Engineer: The target is the Fe-S cluster assembly iron-binding protein IscA from Hamadaea.

Target sequence: MLAVTERAADAIRALTDAPQIPDGSGLRISSGEGAGTLQLSLVAAPADGDQILSSGDALLFLDSDATLLLDEKMIDATMTDGGEIQFVLADQELDR

Starting nanobody, numbered sequentially along its chain: EVQLVESGGGLVQAGGSLRLSCVASGITKPPSLMAWYRQPPGNERDWVATIYGSIIGYADSVKGRFTVSRDNAKNTLYLQMNSLEPEDTATYYCWDRRYKIWGQGTLVTVSS

Folding the sequences together gives this model.
């Protein structure tokens, strides 16, 4: 299952922090144009069959391809000096 | 001073198309999240579409019919509206998250 850092949750909240945006809006991760690629979009609700992840008010939706590809991954986010949001993916680190 | 000016509204028959523009002036910082909203007569302002870099979102009521895009070199936000319906009749506004400002609006009227 994809892990969501607090910074990624904060970034998702920032992307949905707008007047009158529908309750239940979130970031959706889905299959991109090339094989094994993913894309991000804002949506007002999950699509049928999406995996739904939440961190407080922050909502993240994964289609079936993203659910498989992001298993045991972590999504994080950074804020640049100009206030630009960048999402990054990494493996979950586990000590044995 | 940052200002947003919408244009491109007008009268169109159902099934028709319009392209709205929102020109931003006075921008001194990197591009921000921008959005289109609409306010139907006698109703509250509703979210229509958002763009931030490659991240785009649409309200369910317009998905597949409307397309938001942005030309950063011209500081212009666009909304291509296809397959218009009478329910799309509204004043359309652009909004900028960084400056928390609205444009003056442009009226779109869709007749049946």
């Amino acid at each position: 299952m994809l892990a969501v850092t607090e910074r990624a949750a904060d970034a998702i909240r920032a992307l949905t922090d707008a007047p009158q945006i529908p309750d239940g809006s979130g970031l959706r991760i889905s299959s991109g144009e090339g094989a094994g690629t993913l894309q991000l979009s804002l949506v007002a609700a999950p699509a049928d069959g999406d995996q739904i992840l939440s961190s407080g008010d922050a909502l993240l939706f994964l289609d079936s391809d993203a659910t498989l590809l992001l298993d045991e991954k972590m999504i994080d986010a950074t804020m640049t000096d100009g206030g630009e949001i960048q999402f990054v993916l990494a493996d979950q680190e586990l000590d044995r | 001073e940052v200002q947003l000016v919408e244009s491109g509204g007008g009268l169109v028959q159902a099934g028709g198309s319009l392209r709205l523009s929102c020109v931003a002036s006075g921008i001194t910082k990197p591009p921000s999240l921008m959005a289109w909203y609409r306010q139907p007569p006698g109703n509250e302002r509703d979210w229509v579409a958002t763009i931030y870099g490659s991240i785009i979102g649409y309200a369910d009521s317009v998905k597949g019919r409307f397309t938001v895009s942005r030309d950063n070199a011209k500081n212009t936000l666009y909304l291509q509206m296809n397959s218009l319906e009478p329910e799309d009749t509204a004043t359309y506004y652009c909004w900028d998250r960084r400056y928390k400002i609205w444009g003056q609006g442009t009226l779109v009227t869709v007749s049946s």

Analyst: Every structure and outcome here is computed, and none has been confirmed by experiment.

Engineer: What does T50Y+R97L do to the starting design?

Analyst: It is predicted to be very harmful. In the parent, binder Thr50 in CDR2 rests against target Leu42, and Arg97 in CDR3 hydrogen-bonds to the backbone of target Ala14. The variant has no reliable placement on the target. Tyrosine may crowd the site, and leucine's side chain cannot hydrogen-bond, but the effects can't be separated.

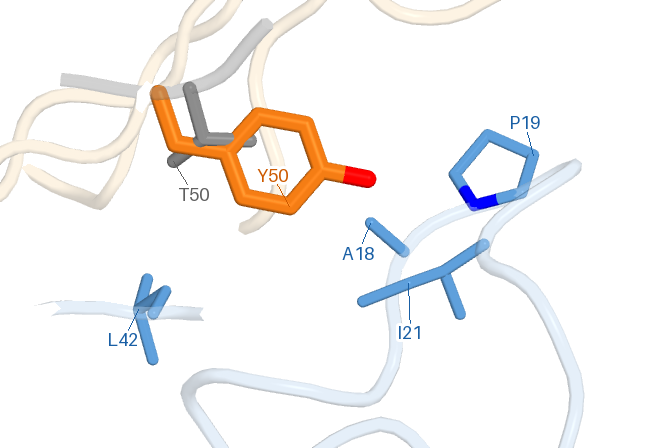
T50Y near target Ala18, Pro19, Ile21 and Leu42, with the old side chain gray, the new one orange and target residues blue. Each close-up shows one of several predicted models, with close polar atoms joined by dashes; the text goes by what most predictions agree on, which may be fewer bonds.

Engineer: How about G57S+W95F?

Analyst: That pair is also predicted to be strongly harmful. Binder Gly57 in CDR2 grazes target Leu42, while Trp95 in CDR3 lies against target Ala18 and Pro19. With the edits, the binding arrangement becomes uncertain. Serine may need room that glycine doesn't, or the smaller phenylalanine ring may cover too little.

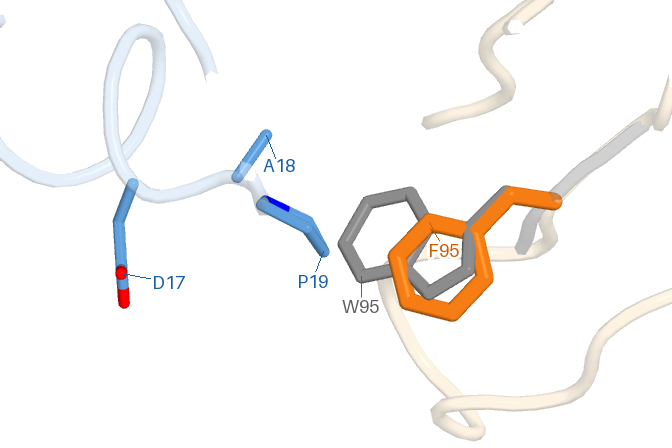
W95F superimposed on the parent, beside target Asp17, Ala18 and Pro19.

Engineer: And I55L alone?

Analyst: It is predicted to be harmful. Ile55 in the binder's CDR2 meets target Leu27, Leu40, Ser41 and Phe87, a largely hydrophobic strand surface. Leucine keeps Leu40 and Ser41 but trades Leu27 and Phe87 for Leu15 and Leu42. The two side chains are isomers, so shape probably matters: isoleucine branches at the beta carbon, and leucine farther out.

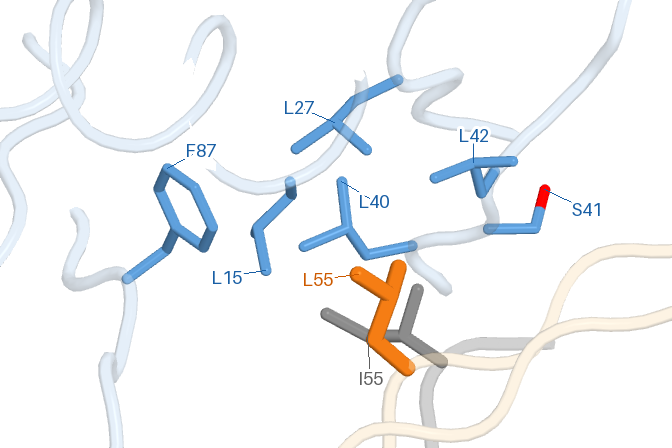
I55L among target Leu15, Leu27, Leu40, Ser41, Leu42 and Phe87.

Engineer: What comes of Y52W+I56L, both in CDR2?

Analyst: The pair is predicted to be helpful and becomes the parent. Binder Tyr52 touches target Leu15, Glu84 and Ile85, hydrogen-bonding to Ile85's backbone. Tryptophan keeps the packing on Leu15 and Ile85, adds Ala14 and Met79, and bonds to Gly83's backbone instead. Binder Leu56 preserves isoleucine's backbone hydrogen bond with target Leu42.

Elsewhere, binder Pro30, Trp47 and Ile55 gain target Gly82, Leu42 and Leu15 respectively, while binder Arg98 loses its bond to Gly82. The larger ring plausibly fills the space between helix and strands better, though neither edit is isolated.

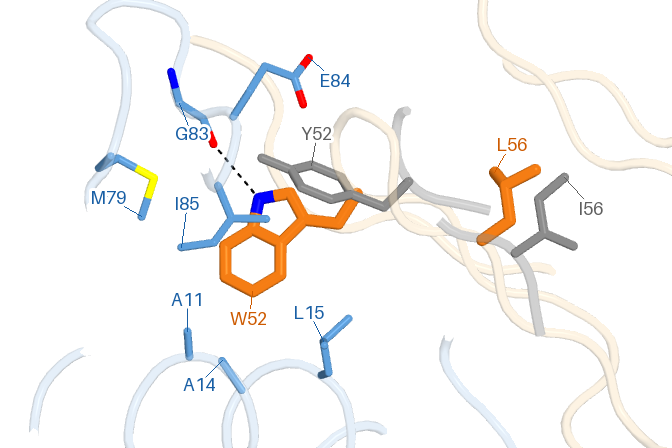
Y52W+I56L with target Ala11, Ala14, Leu15, Met79, Gly83, Glu84 and Ile85.

Engineer: On that parent, what about T50L+R97Y?

Analyst: It is predicted to be severely harmful. Yet binder Leu50 still meets target Leu42, Tyr97 lies against target Ala14 as Arg97 now does, and framework Trp47 picks up target Gln20. The contacts don't explain the drop.

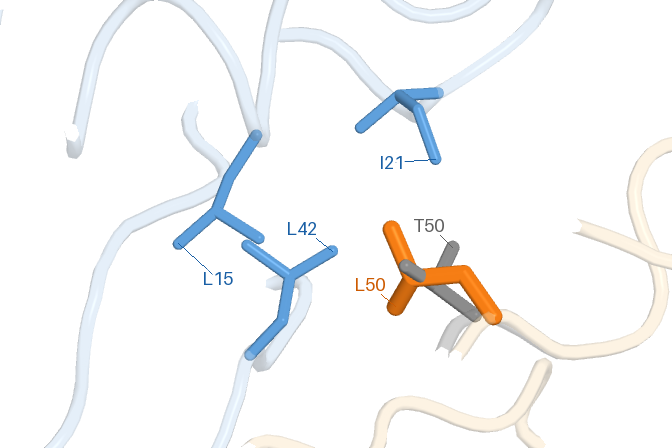
T50L beside target Leu15, Ile21 and Leu42.

Engineer: What if both CDR2 glycines change, with G53M+G57Y?

Analyst: That is predicted to be very harmful. Binder Gly53 makes a hydrogen bond from its backbone to target Glu84, and Gly57 sits at the edge of target Leu42. No dependable complex emerges for the variant. Glycine permits tight spacing and unusual backbone angles, so either large replacement could disturb CDR2.

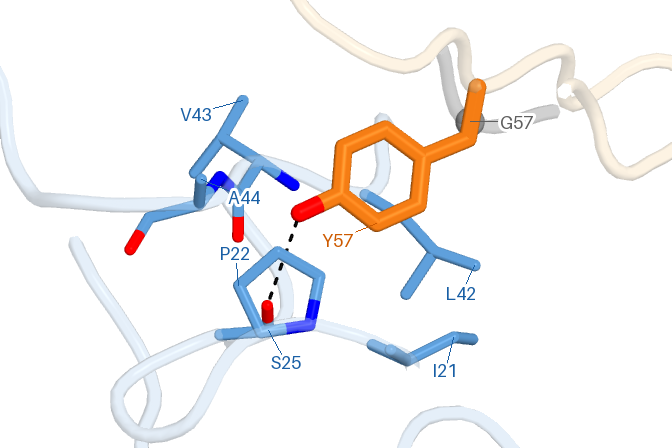
G57Y near target Ile21, Pro22, Ser25, Leu42, Val43 and Ala44.

Engineer: How does W52Q+W95M fare?

Analyst: Replacing both tryptophans is predicted to be harmful. Binder Gln52 touches target Leu15, Glu84 and Ile85 but gives up Ala14, Met79 and the bond to Gly83. Met95 makes no lasting contact, leaving target Ala18 and Pro19 without that ring.

Binder Pro30 and Leu33 lose packing too, and Arg70 loses a salt bridge with target Glu84. Binder Arg97 gains bonds to the backbone of target Ala14 and Asp17, but these apparently can't replace broad aromatic surfaces.

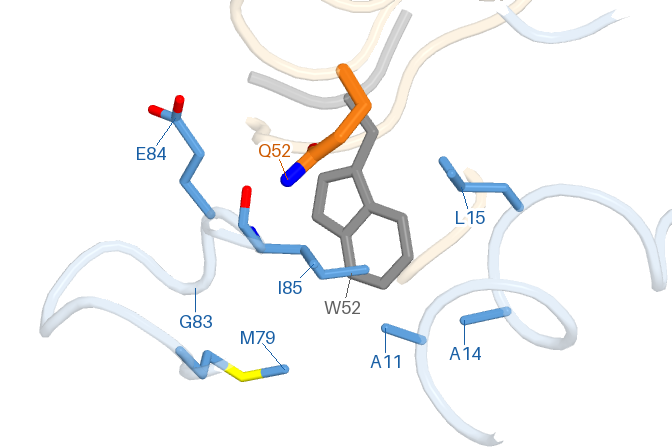
W52Q with target Ala11, Ala14, Leu15, Met79, Gly83, Glu84 and Ile85.

Engineer: And P30D+I55Y?

Analyst: It is predicted to be highly harmful, with no trustworthy pose. Binder Pro30 in CDR1 normally leans on target Gly82, and Ile55 nestles among target Leu15, Leu27, Leu40, Ser41 and Phe87. Tyrosine may be too large for that hollow. Aspartate also brings negative charge toward a region containing target Asp81 and Glu84, so either could be responsible.

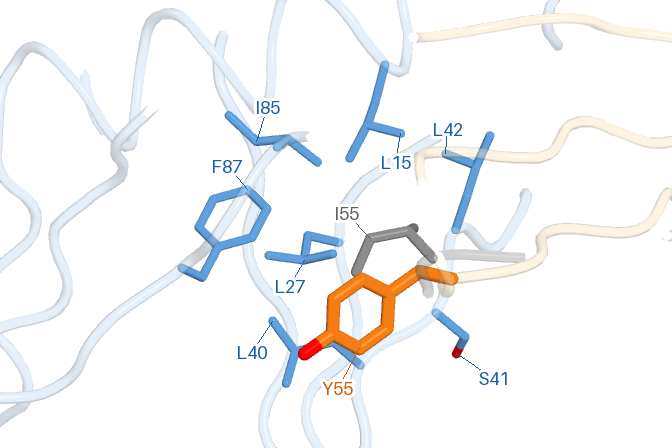
I55Y superimposed on the parent, among target Leu15, Leu27, Leu40, Leu42, Ile85 and Phe87.

Engineer: What happens with T50V+L56W?

Analyst: They are predicted to be very harmful together. Binder Val50 keeps threonine's contact with target Leu42, and Trp56 keeps the backbone bond to it. The visible loss is binder Arg70's salt bridge with target Glu84, which may not account for so much. Valine is about threonine's size, so the missing hydroxyl or the bulk at 56 could matter.

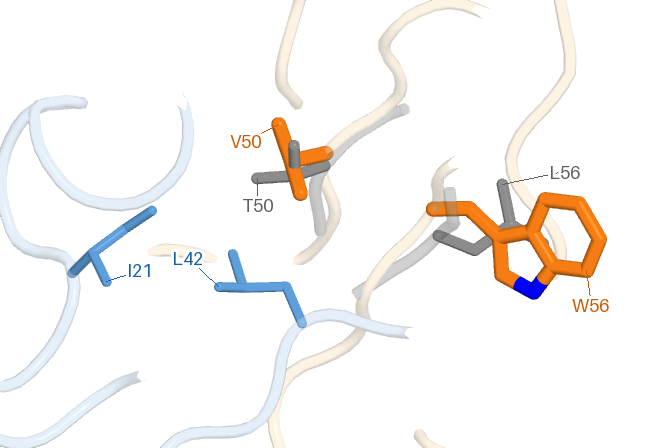
T50V+L56W beside target Ile21 and Leu42.

Engineer: What about S54I+R97E?

Analyst: The variant is predicted to be harmful. Ile54 in the binder's CDR2 only brushes target Leu40, as serine does. Glu97 leaves target Ala14 and just reaches Ala18, while binder Trp95 loses Ala18. Negative charge near target Asp17 might unsettle CDR3, although the edit at 54 could contribute.

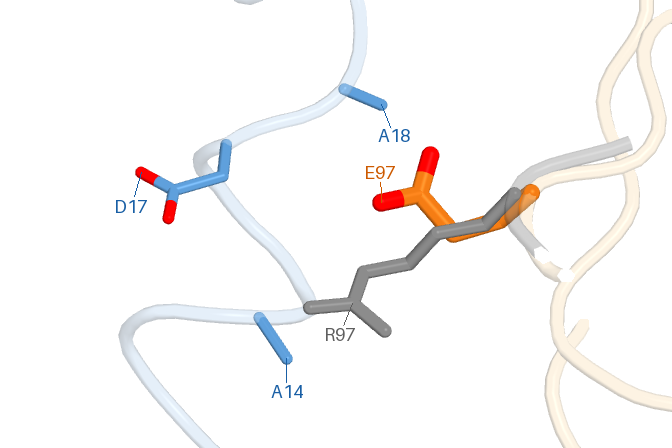
R97E near target Ala14, Asp17 and Ala18.

Engineer: How does S54R+I55V compare with the parent?

Analyst: It is predicted to be helpful, and both edits carry forward. Binder Val55 retains isoleucine's partners, target Leu15, Leu27, Leu40, Ser41 and Phe87. Arg54 still only skims target Leu40, and binder Trp52 now reaches target Ala11.

Valine keeps the beta branch with less bulk, perhaps letting CDR2 settle closer. Arginine may suit this acidic target, but it shows no salt bridge, and the credit can't be divided.

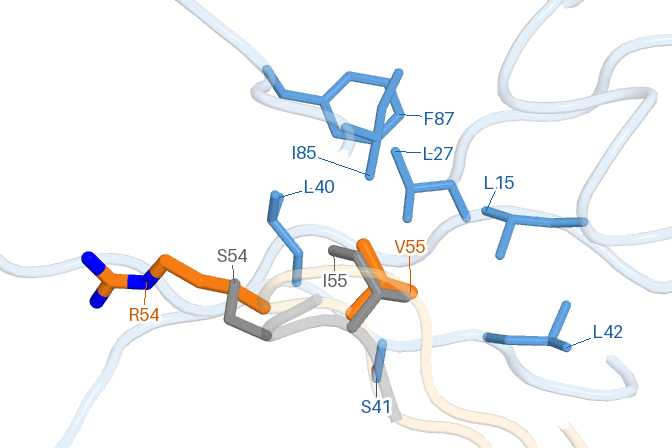
S54R+I55V with target Leu15, Leu27, Leu40, Ser41, Leu42, Ile85 and Phe87.

Engineer: What does G57Y do by itself?

Analyst: Alone, it is predicted to be severely harmful. Binder Gly57 has only a marginal contact with target Leu42, yet tyrosine here leaves the placement unresolved. It adjoins binder Leu56, whose backbone pairs with Leu42, so glycine probably supplies the clearance or backbone shape for that pairing.

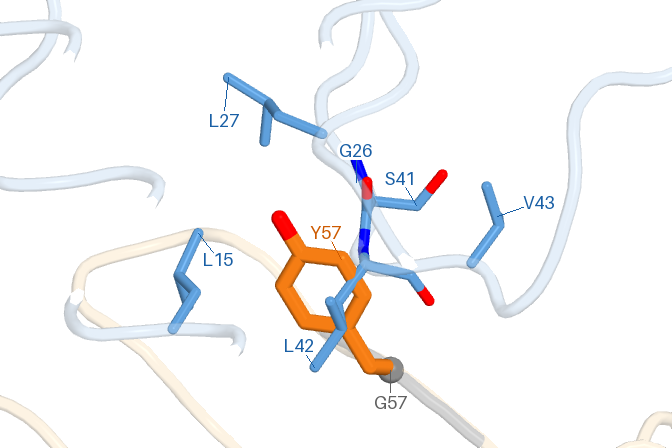
G57Y superimposed on the parent, near target Leu15, Gly26, Leu27, Ser41, Leu42 and Val43.

Engineer: And R54I+L56F?

Analyst: This one is predicted to be harmful. Binder Ile54 sits more fully against target Leu40 than arginine does, and Phe56 maintains the backbone bond with target Leu42. The contacts offer no explanation, and added hydrophobic contact evidently doesn't guarantee a better design.

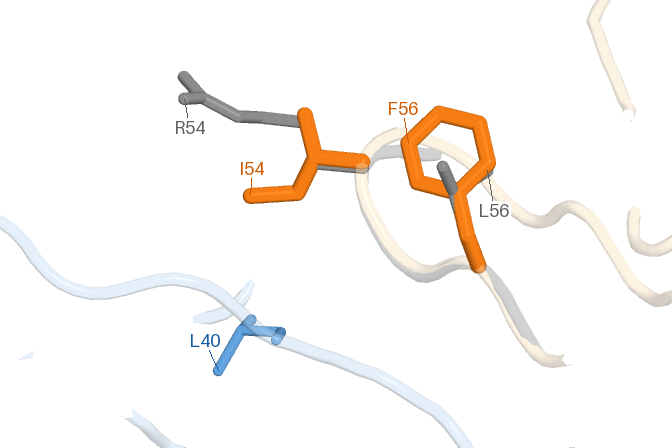
R54I+L56F with target Leu40.

Engineer: What is the effect of S32D+G53V?

Analyst: It is predicted to be strongly harmful. Neither serine nor aspartate at CDR1 position 32 holds a stable contact. Binder Gly53 lies lightly beside target Glu84 and Ile85, whereas valine presses on Gln86.

Binder Trp52 and Arg97 both lose their packing on target Ala14, though Arg97 gains a bond to its backbone, and binder Asn72 loses a hydrogen bond to target Glu84. Valine may displace CDR2, but the added charge can't be excluded.

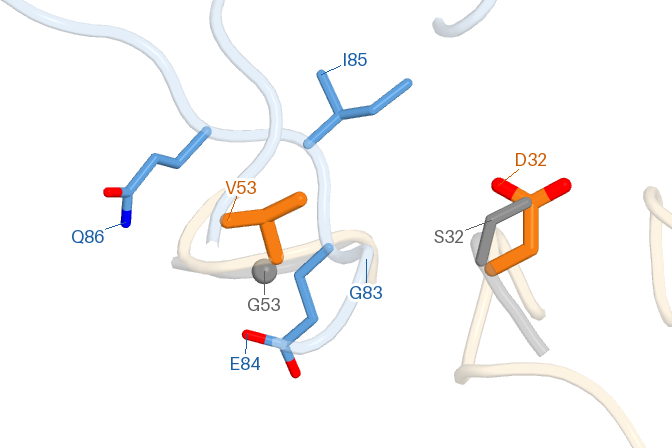
S32D+G53V near target Gly83, Glu84, Ile85 and Gln86.

Engineer: How about W52Y+R97S?

Analyst: That is predicted to be harmless, about level with the parent, which stays. Binder Tyr52 gives up target Ala11 but holds Ala14, Leu15 and Ile85. Ser97 loses arginine's contact with Ala14 and finds no steady replacement. Unless the edits offset each other, either aromatic ring serves at 52 here, and Arg97's contact is dispensable.

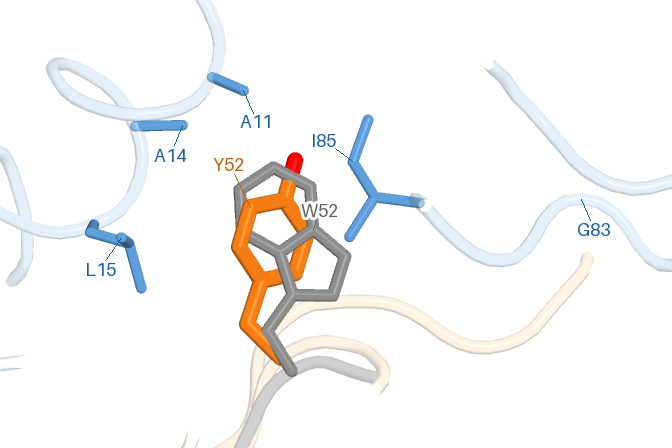
W52Y with target Ala11, Ala14, Leu15, Gly83 and Ile85.

Engineer: What about L56F+G57Y?

Analyst: The combination is predicted to be very harmful. The parent's Leu56 and Gly57 run alongside target Leu42, but the variant has no convincing docked position. G57Y does this alone, so little can be learned about phenylalanine.

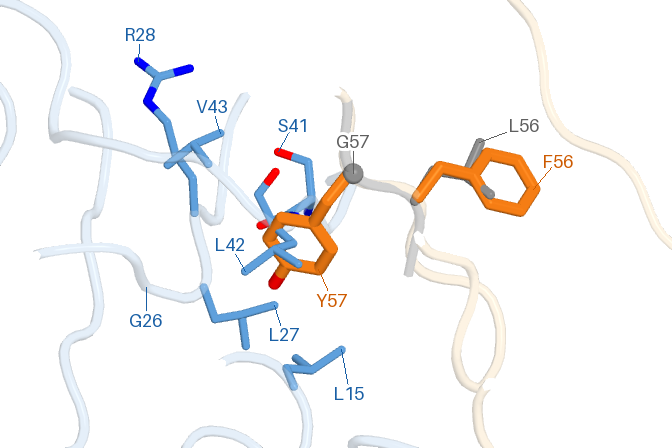
L56F+G57Y superimposed on the parent, near target Leu15, Gly26, Leu27, Arg28, Ser41, Leu42 and Val43.

Engineer: And L56R+R97T?

Analyst: It is predicted to be harmful. Binder Arg56 keeps the backbone bond to target Leu42, which needs no particular side chain. Thr97 slips from target Ala14 to a faint contact with Ala18, and binder Trp95 loses Ala18, as it does in the Glu97 variant. Since Ser97 is tolerated without touching Ala14, the disturbance to Trp95 or the edit at 56 seems a likelier cause.

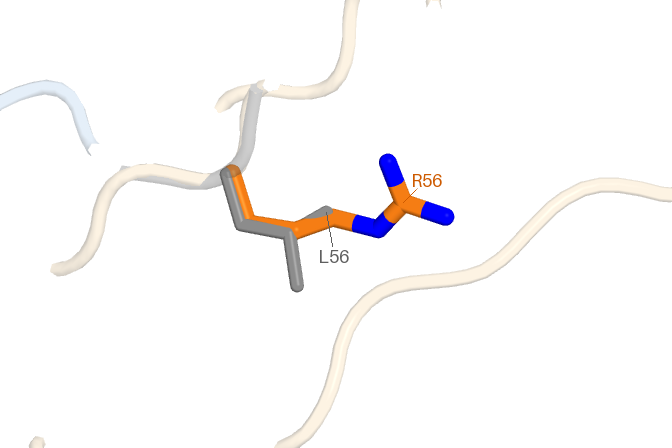
L56R, with no target residue close enough to be drawn.

Engineer: What does P31G in CDR1 do?

Analyst: It is predicted to be helpful and is kept. Binder Pro31 has no consistent contact, and glycine only lightly touches target Gly82, Gly83 and Glu84. The gains come from its neighbors: binder Lys29 packs against target Asp81 and forms a salt bridge with it, while binder Ser32 makes a backbone-to-backbone hydrogen bond with target Gly82. Binder Asn72 loses its bond to target Glu84. Removing proline's rigid ring probably lets CDR1 bend toward this target loop.

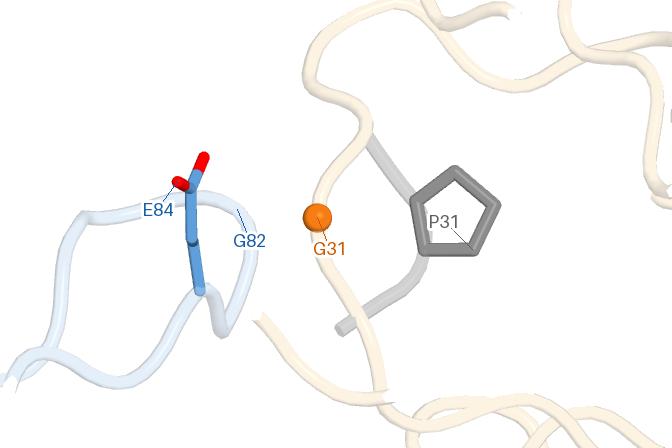
P31G beside target Gly82 and Glu84, with the two binders superimposed.

Engineer: Which design comes out best overall?

Analyst: The one carrying P31G+Y52W+S54R+I55V+I56L. It is predicted to be far better than the start, with a confidently modelled interface.

Final sequence: EVQLVESGGGLVQAGGSLRLSCVASGITKPGSLMAWYRQPPGNERDWVATIWGRVLGYADSVKGRFTVSRDNAKNTLYLQMNSLEPEDTATYYCWDRRYKIWGQGTLVTVSS

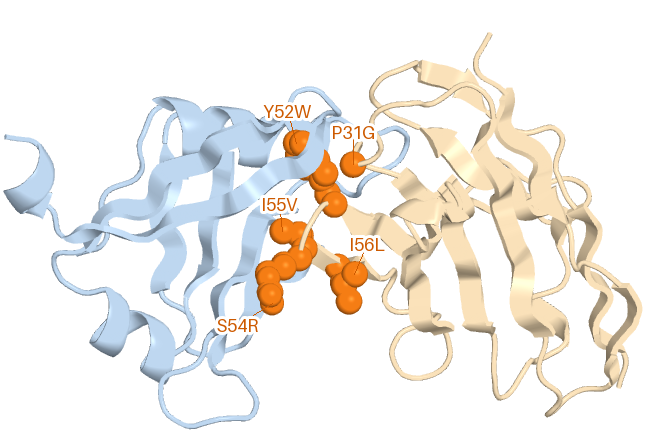
The whole final complex, with the target pale blue, the binder pale orange and side chains that differ from the start as orange spheres.

Engineer: So what does this target want from a binder?

Analyst: The predictions favor a closely fitted hydrophobic center supplied by CDR2. Binder position 52 suits an aromatic ring against target Ala14, Leu15 and Ile85. Position 55 suits a compact, beta-branched side chain such as valine against target Leu27, Leu40 and Phe87. Position 56 pairs through its backbone with target Leu42, and leucine is the favored side chain, with binder Thr50, Gly53 and Gly57 best retained around it.

To one side, binder Trp95 and framework Tyr37, Trp47 and Trp102 cover the target loop from Ala18 to Pro22. To the other, glycine at binder position 31 appears to let Lys29 and Ser32 engage target Asp81 and Gly82. Binder positions 54 and 97 carry arginine in the best design, though neither is shown to be essential.

The predictions most clearly disfavor tyrosine at binder position 57 and leucine at 55. On the weaker evidence of paired edits, they also argue against replacing Thr50, Gly53 or Trp95, against isoleucine at 54, against aromatic residues at 55 or 56, and against adding acidic residues near this acidic target.